A leucine sat in the middle of this site, on a helix flanked by loops rich in arginine. It belonged to bL17, a protein of the bacterial large ribosomal subunit, and the binder facing it was a nanobody. Every structure and change in binding described here was predicted by computer, not seen in an experiment.

The target sequence was: MARSRLRRVSGARKALLRSLVTALFQYGRITTTESKAKELRHVADKMISLAKRGDLHARRQAEAFIMDKAVTKKLFDETAKKYTERNGGYTRVLKLEARLGDNAPQAIIELVD

The starting nanobody was: QVQLQESGGGLVQPGGSLRLSCAASGFIIGDYDMSWVRQAPGEGREWVSTIFGGLRPGYYADSVKGRFTIARDNVKNTLYLLMDSLKSDDTAVYYCARVDIDTLDLHYWGQGTQVTVSS

The predicted pose of the binder on its target:
Amino acid sequence: MARSRLRRVSGARKALLRSLVTALFQYGRITTTESKAKELRHVADKMISLAKRGDLHARRQAEAFIMDKAVTKKLFDETAKKYTERNGGYTRVLKLEARLGDNAPQAIIELVD
Amino acid sequence: QVQLQESGGGLVQPGGSLRLSCAASGFIIGDYDMSWVRQAPGEGREWVSTIFGGLRPGYYADSVKGRFTIARDNVKNTLYLLMDSLKSDDTAVYYCARVDIDTLDLHYWGQGTQVTVSS
Repeated sequence: MARSRLRRVSGARKALLRSLVTALFQYGRITTTESKAKELRHVADKMISLAKRGDLHARRQAEAFIMDKAVTKKLFDETAKKYTERNGGYTRVLKLEARLGDNAPQAIIELVD
Repeated sequence: QVQLQESGGGLVQPGGSLRLSCAASGFIIGDYDMSWVRQAPGEGREWVSTIFGGLRPGYYADSVKGRFTIARDNVKNTLYLLMDSLKSDDTAVYYCARVDIDTLDLHYWGQGTQVTVSS
């Protein structure tokens, strides 16, 4: 085939978004498009807000979204502790040159230290 | 020219194992986010697993977590799905796909490989 077949797969977009958020908390940074970085920011802020609450309900909500229990544990026990004095702004988006072939603006999203 | 070719499917008994392969050409597989999806008879496609470019761990649907492992071999430019403890519910055509980083939609080039788990 000269070109790919682009197909919408039911639930795949959400699963990929969950996977990207999981990777962000696991590694502290990931590369994506600028538009997706903004979407990831919103979800990451919600997850950090849950972890700052720290109660059982918040942990269960985060575990339902984050695909790795160890990553959720790290988020609640370690990562969120960095942000006790901060209300929002938990991530930074760094613009990159557009990828060859994709032509979409690229960005790094990373957790703020 | 980008191509993906799935192989390694077959008929297997419940509890059995298979290794699926996805040979990539026209791009470097380690530079892209790659997924496995499957389509059972009469159903839509279901996301199974993803591995992100530059990262080693995979991410999995709850239905396969603990039983399936996604991996890649950058020397062979090949993506794998190692399937253990197969169940009849795993019967499907399996496709590998490259993730469109902008839309998170999936790009397919191959015909898939049939996995049949007979009870």

That leucine was the target's L16, and the binder's T50, V99 and L104 gathered around it. Each mutant was made from the current lead, the best nanobody so far, and compared with it.

The first mutant changed F to N at position 52 and Y to N at position 108. In CDR2, F52 had rested on the target's S19 and L20, while Y108 in CDR3 paired backbones with the target's R5 and lay against R7. It ranked far lower, with no reliable pose. Losing nonpolar surface was a plausible cause, though neither substitution was tested alone.

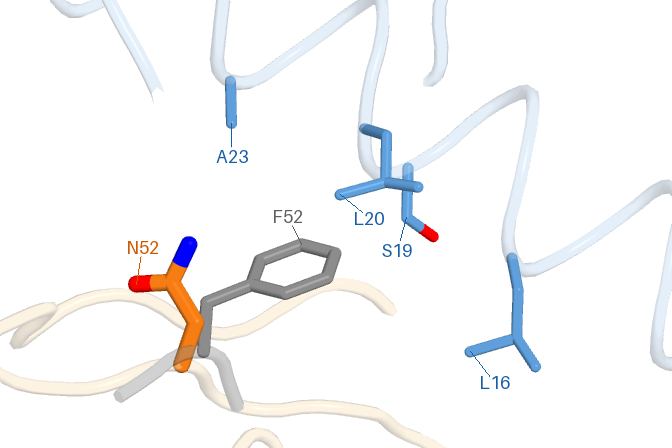
F to N at position 52, overlaid on the earlier pose, with the old side chain gray, the new one orange, and target L16, S19, L20 and A23 blue. Throughout, dashed lines are the polar contacts of just the one model drawn; only those that persist from model to model count as bonds in the text.

Next came L to F at position 55 and L to K at position 106. L55 in CDR2 had grazed the target's A23, and L106 in CDR3 had touched its V9 and paired backbones with R7. Computed binding fell sharply, and the placement became uncertain. A lysine among arginines may have been repelled, but the phenylalanine could also have contributed.

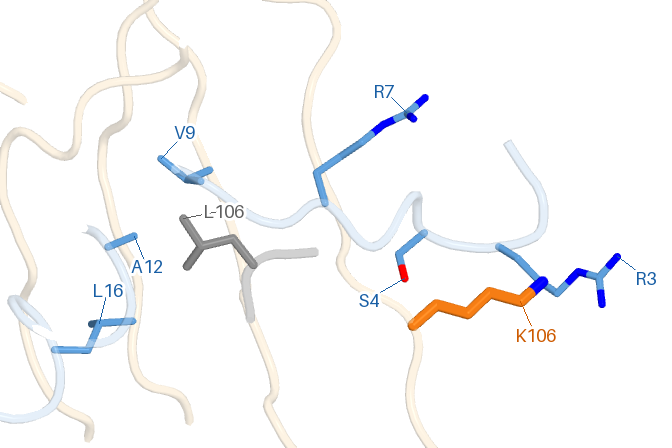
L to K at position 106, overlaid near target R3, R7 and V9.

Another mutant changed D to Y at position 102, where the CDR3 aspartate had hydrogen-bonded to the target's T33 and S35. It ranked much lower and could not be placed with confidence. A bulky ring probably suited those small polar partners poorly.

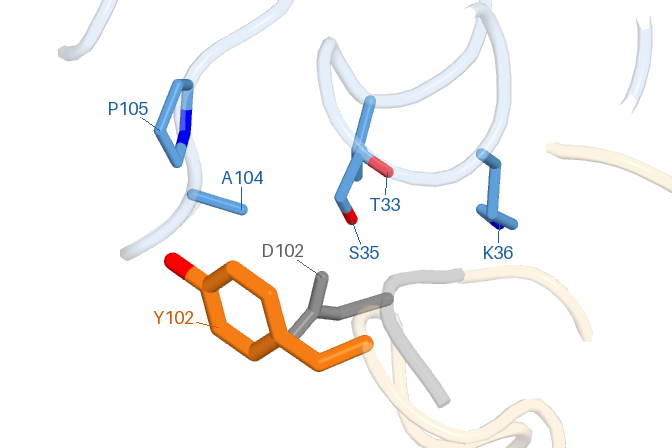
D to Y at position 102, beside target T33, S35 and K36.

Then L to V at position 106 shortened the side chain lying on the target's V9. Computed binding went down steeply, leaving no dependable pose. Being nonpolar was apparently not enough, and leucine's reach or shape seemed to matter.

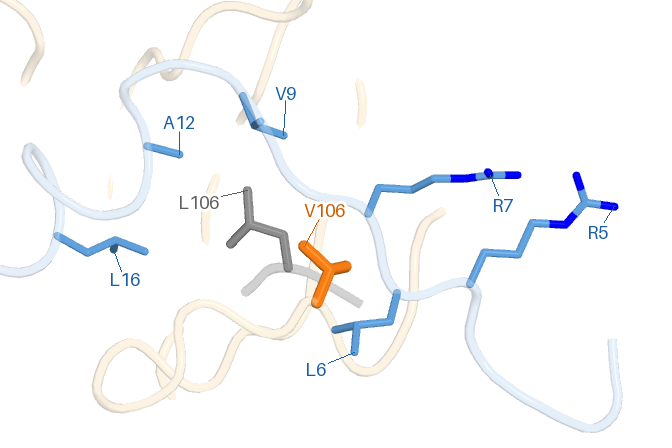
L to V at position 106, overlaid near target R7, V9 and L16.

D to Y at position 102 was then paired with L to D at position 104. The aspartate had bonded to the target's T33 and S35, and the CDR3 leucine had nestled among its R13, L16, L17, L20 and K36. The pair ranked far lower, with its pose unresolved. Charge among leucines was probably costly, but the tyrosine alone had already caused a large drop.

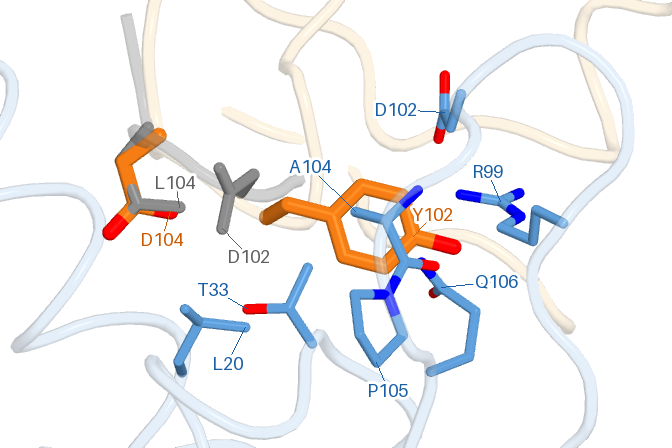
D to Y at position 102 and L to D at position 104, overlaid near target L20 and T33.

What about D to I at position 102, again facing the target's T33 and S35? Computed binding dropped a long way, and no trustworthy pose emerged. Both replacements had removed a small carboxylate, suggesting that its hydrogen bonds or charge were important.

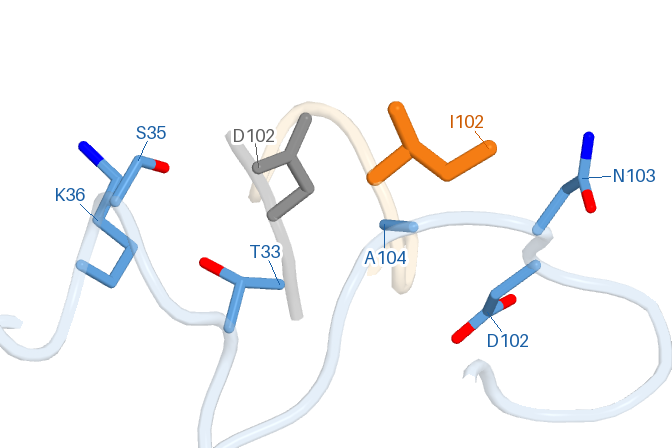
D to I at position 102, overlaid near target T33, S35 and K36.

L to G at position 55 removed the side chain that brushed the target's A23. This mutant ranked lower and had no settled pose. So faint a contact hardly explained the loss, though glycine may have loosened CDR2.

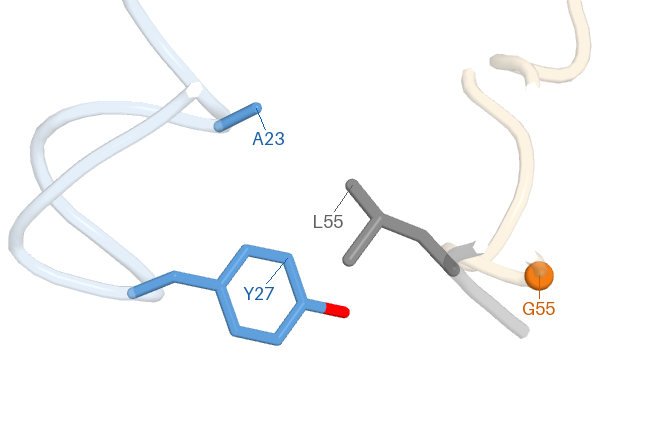
L to G at position 55, beside target A23 and Y27.

In CDR1, D to Y at position 31 replaced a residue whose backbone hydrogen-bonded to the target's R99. Computed binding held about level, and the starting design remained the current lead. The tyrosine only skimmed R99, and the binder's R45 came near the like-charged target R7. The lost bond apparently mattered little.

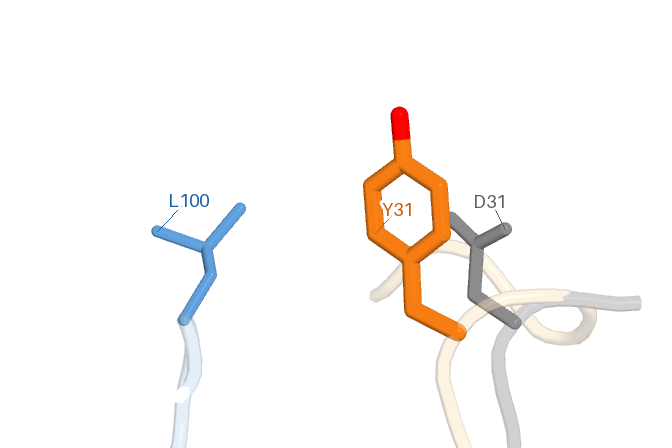
D to Y at position 31, beside target L100.

Back in CDR3, H to D at position 107 replaced a ring that leaned on the target's L6. The mutant ranked higher and became the current lead. D107 had no stable contact itself, but the binder's D33 gained a salt bridge to the target's K36. The binder's D100 backbone also bonded to that lysine, and its Y59 reached the target's M67. Negative charge plausibly suited this basic surface.

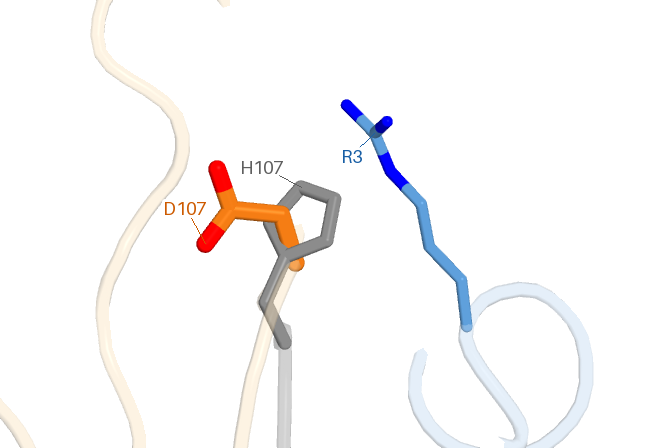
H to D at position 107 near target R3, with the old binder overlaid on the new pose.

From there, D to Y at position 107 exchanged that unpartnered aspartate for a ring. Computed binding went far down. The tyrosine lay against the target's R3, but the pose shifted, and the recent contacts with its K36 and M67 disappeared. Local packing seemed a poor trade for the charge.

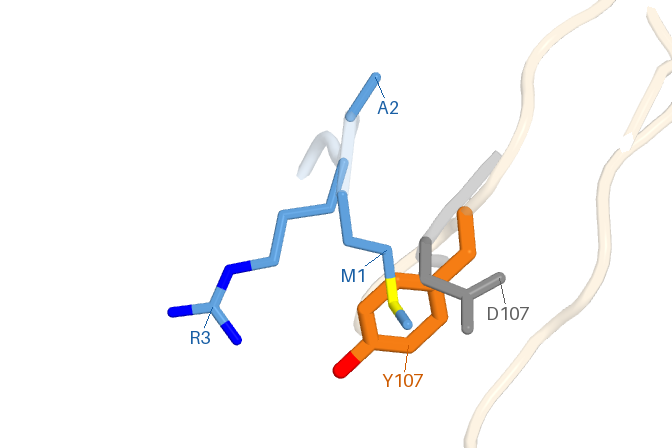
D to Y at position 107 near target M1, A2 and R3, with the old binder overlaid on the new pose.

D to T at position 33 removed the CDR1 salt bridge to the target's K36. The ranking hardly moved, and the substitution was not kept. Threonine found no lasting partner, but the binder's I101 met the target's L20, and the binder's D102 bonded to the target's T33. These gains may have offset the bridge and other lost contacts.

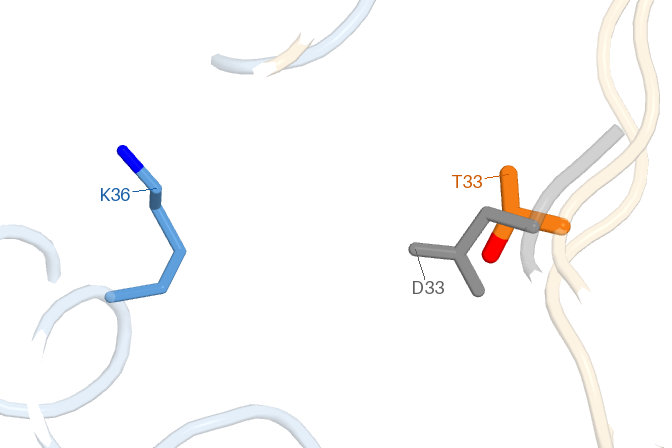
D to T at position 33, beside target K36.

D to Q at position 107 put a neutral amide where the aspartate had lacked a steady contact. It ranked far below the current lead, without a reliable pose. Aspartate had now outranked histidine, tyrosine and glutamine, which pointed to charge as the likely reason.

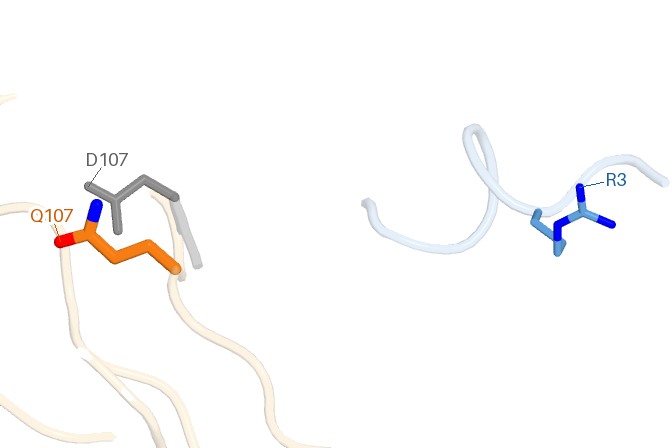
D to Q at position 107, beside target R3.

Y to A at position 32 trimmed a CDR1 ring that just reached the target's D102. Computed binding went up, making this the current lead. Alanine made no persistent contact, while the binder's I101 now rested on the target's D102. Removing the ring may have given CDR3 room to settle.

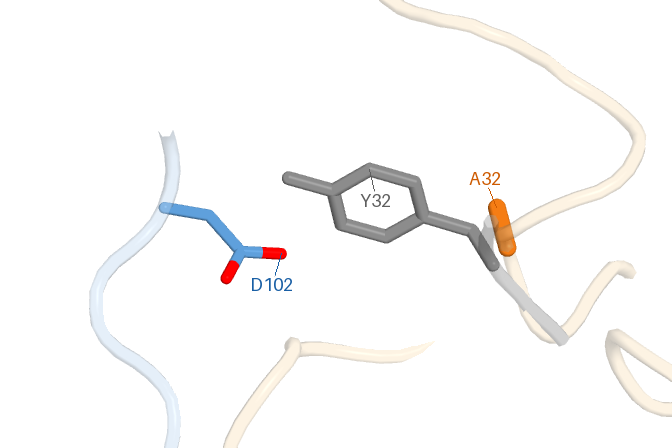
Y to A at position 32, beside target D102.

The next mutant combined L to G at position 55 with D to E at position 105. L55 had lightly touched the target's A23 and I30, and D105 in CDR3 had grazed its R13. It ranked lower. Neither new residue held a contact, and the bonds to the target's K36 were lost, although others formed with its Q26 and T33. The drop echoed glycine's earlier result, leaving glutamate's share unknown.

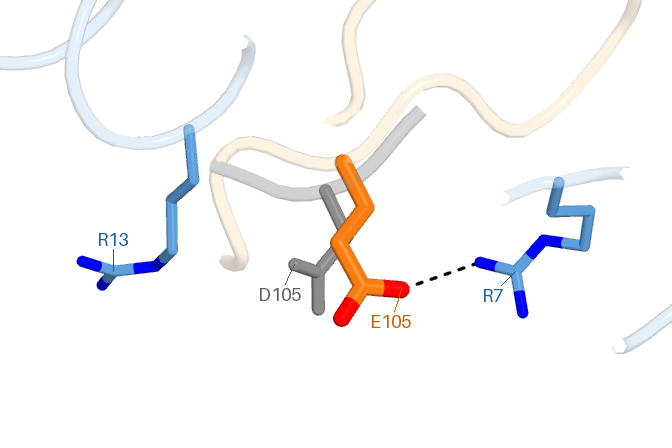
D to E at position 105, beside target R7 and R13.

In CDR2, F to L at position 52 came with G to A at position 53. F52 had covered the target's L16, S19 and L20, while G53 had no regular partner. Computed binding rose, and both were carried forward. L52 kept the target's S19 and L20, and A53 made no firm contact. Elsewhere, the binder's D33 replaced T50 against the target's L16, W47 paired backbones with the target's S10, and L104 reached the target's E39. The loop may have fitted the helix better, but neither substitution could take sole credit.

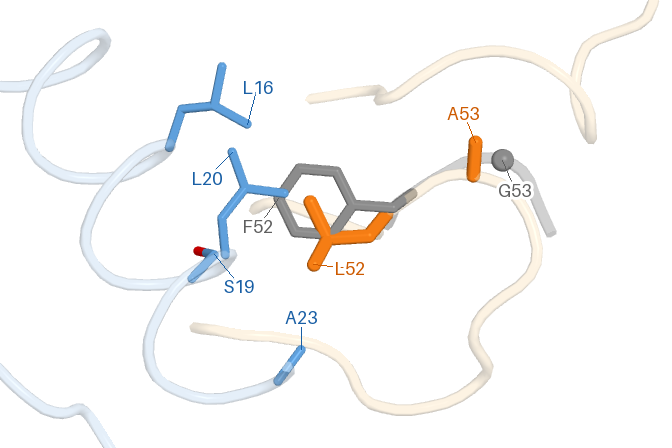
F to L at position 52 and G to A at position 53, beside target L16, S19 and L20.

L to M at position 104 altered the side chain lying among the target's R13, L16, L17 and E39. It ranked about the same, so leucine stayed. Methionine added the target's L20 and K36, but the binder's D100 and Y108 lost hold of the target's R3, perhaps cancelling the gain.

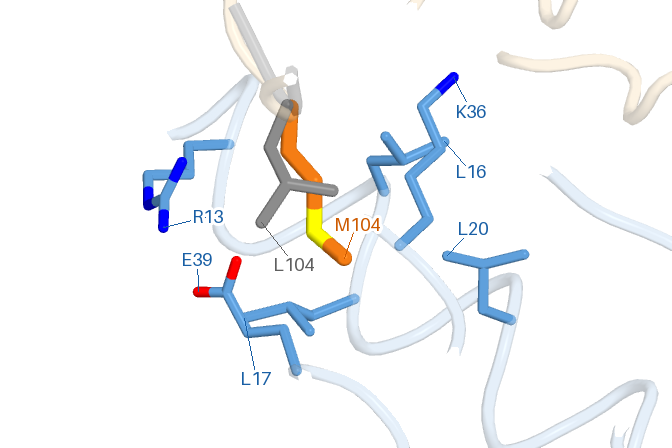
L to M at position 104, among target R13, L16, L17, L20, K36 and E39.

The best design overall carried Y to A at position 32, F to L at position 52, G to A at position 53 and H to D at position 107. It ranked far higher than the start, with a confidently predicted interface in which its D100 and D107 both formed salt bridges to the target's R3.

Its sequence was: QVQLQESGGGLVQPGGSLRLSCAASGFIIGDADMSWVRQAPGEGREWVSTILAGLRPGYYADSVKGRFTIARDNVKNTLYLLMDSLKSDDTAVYYCARVDIDTLDLDYWGQGTQVTVSS

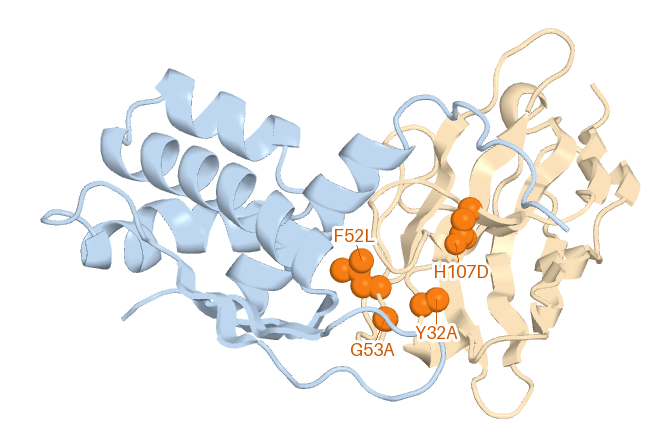
The whole final complex, with the target pale blue, the binder pale orange and the substituted side chains as orange spheres.

So what did this target want? The predictions favored nonpolar binder side chains at the centre: leucine or methionine at 104 against the target's L16 and L17, leucine at 106 on its V9, and leucine at 52, together with alanine at 53, by its S19 and L20. Around these, they favored aspartate at binder positions 102 and 107, a small residue at 32 and leucine at 55. They disfavored valine at 106, glycine at 55, bulky uncharged residues at 102, and neutral ones at 107, beside the target's arginine-rich end.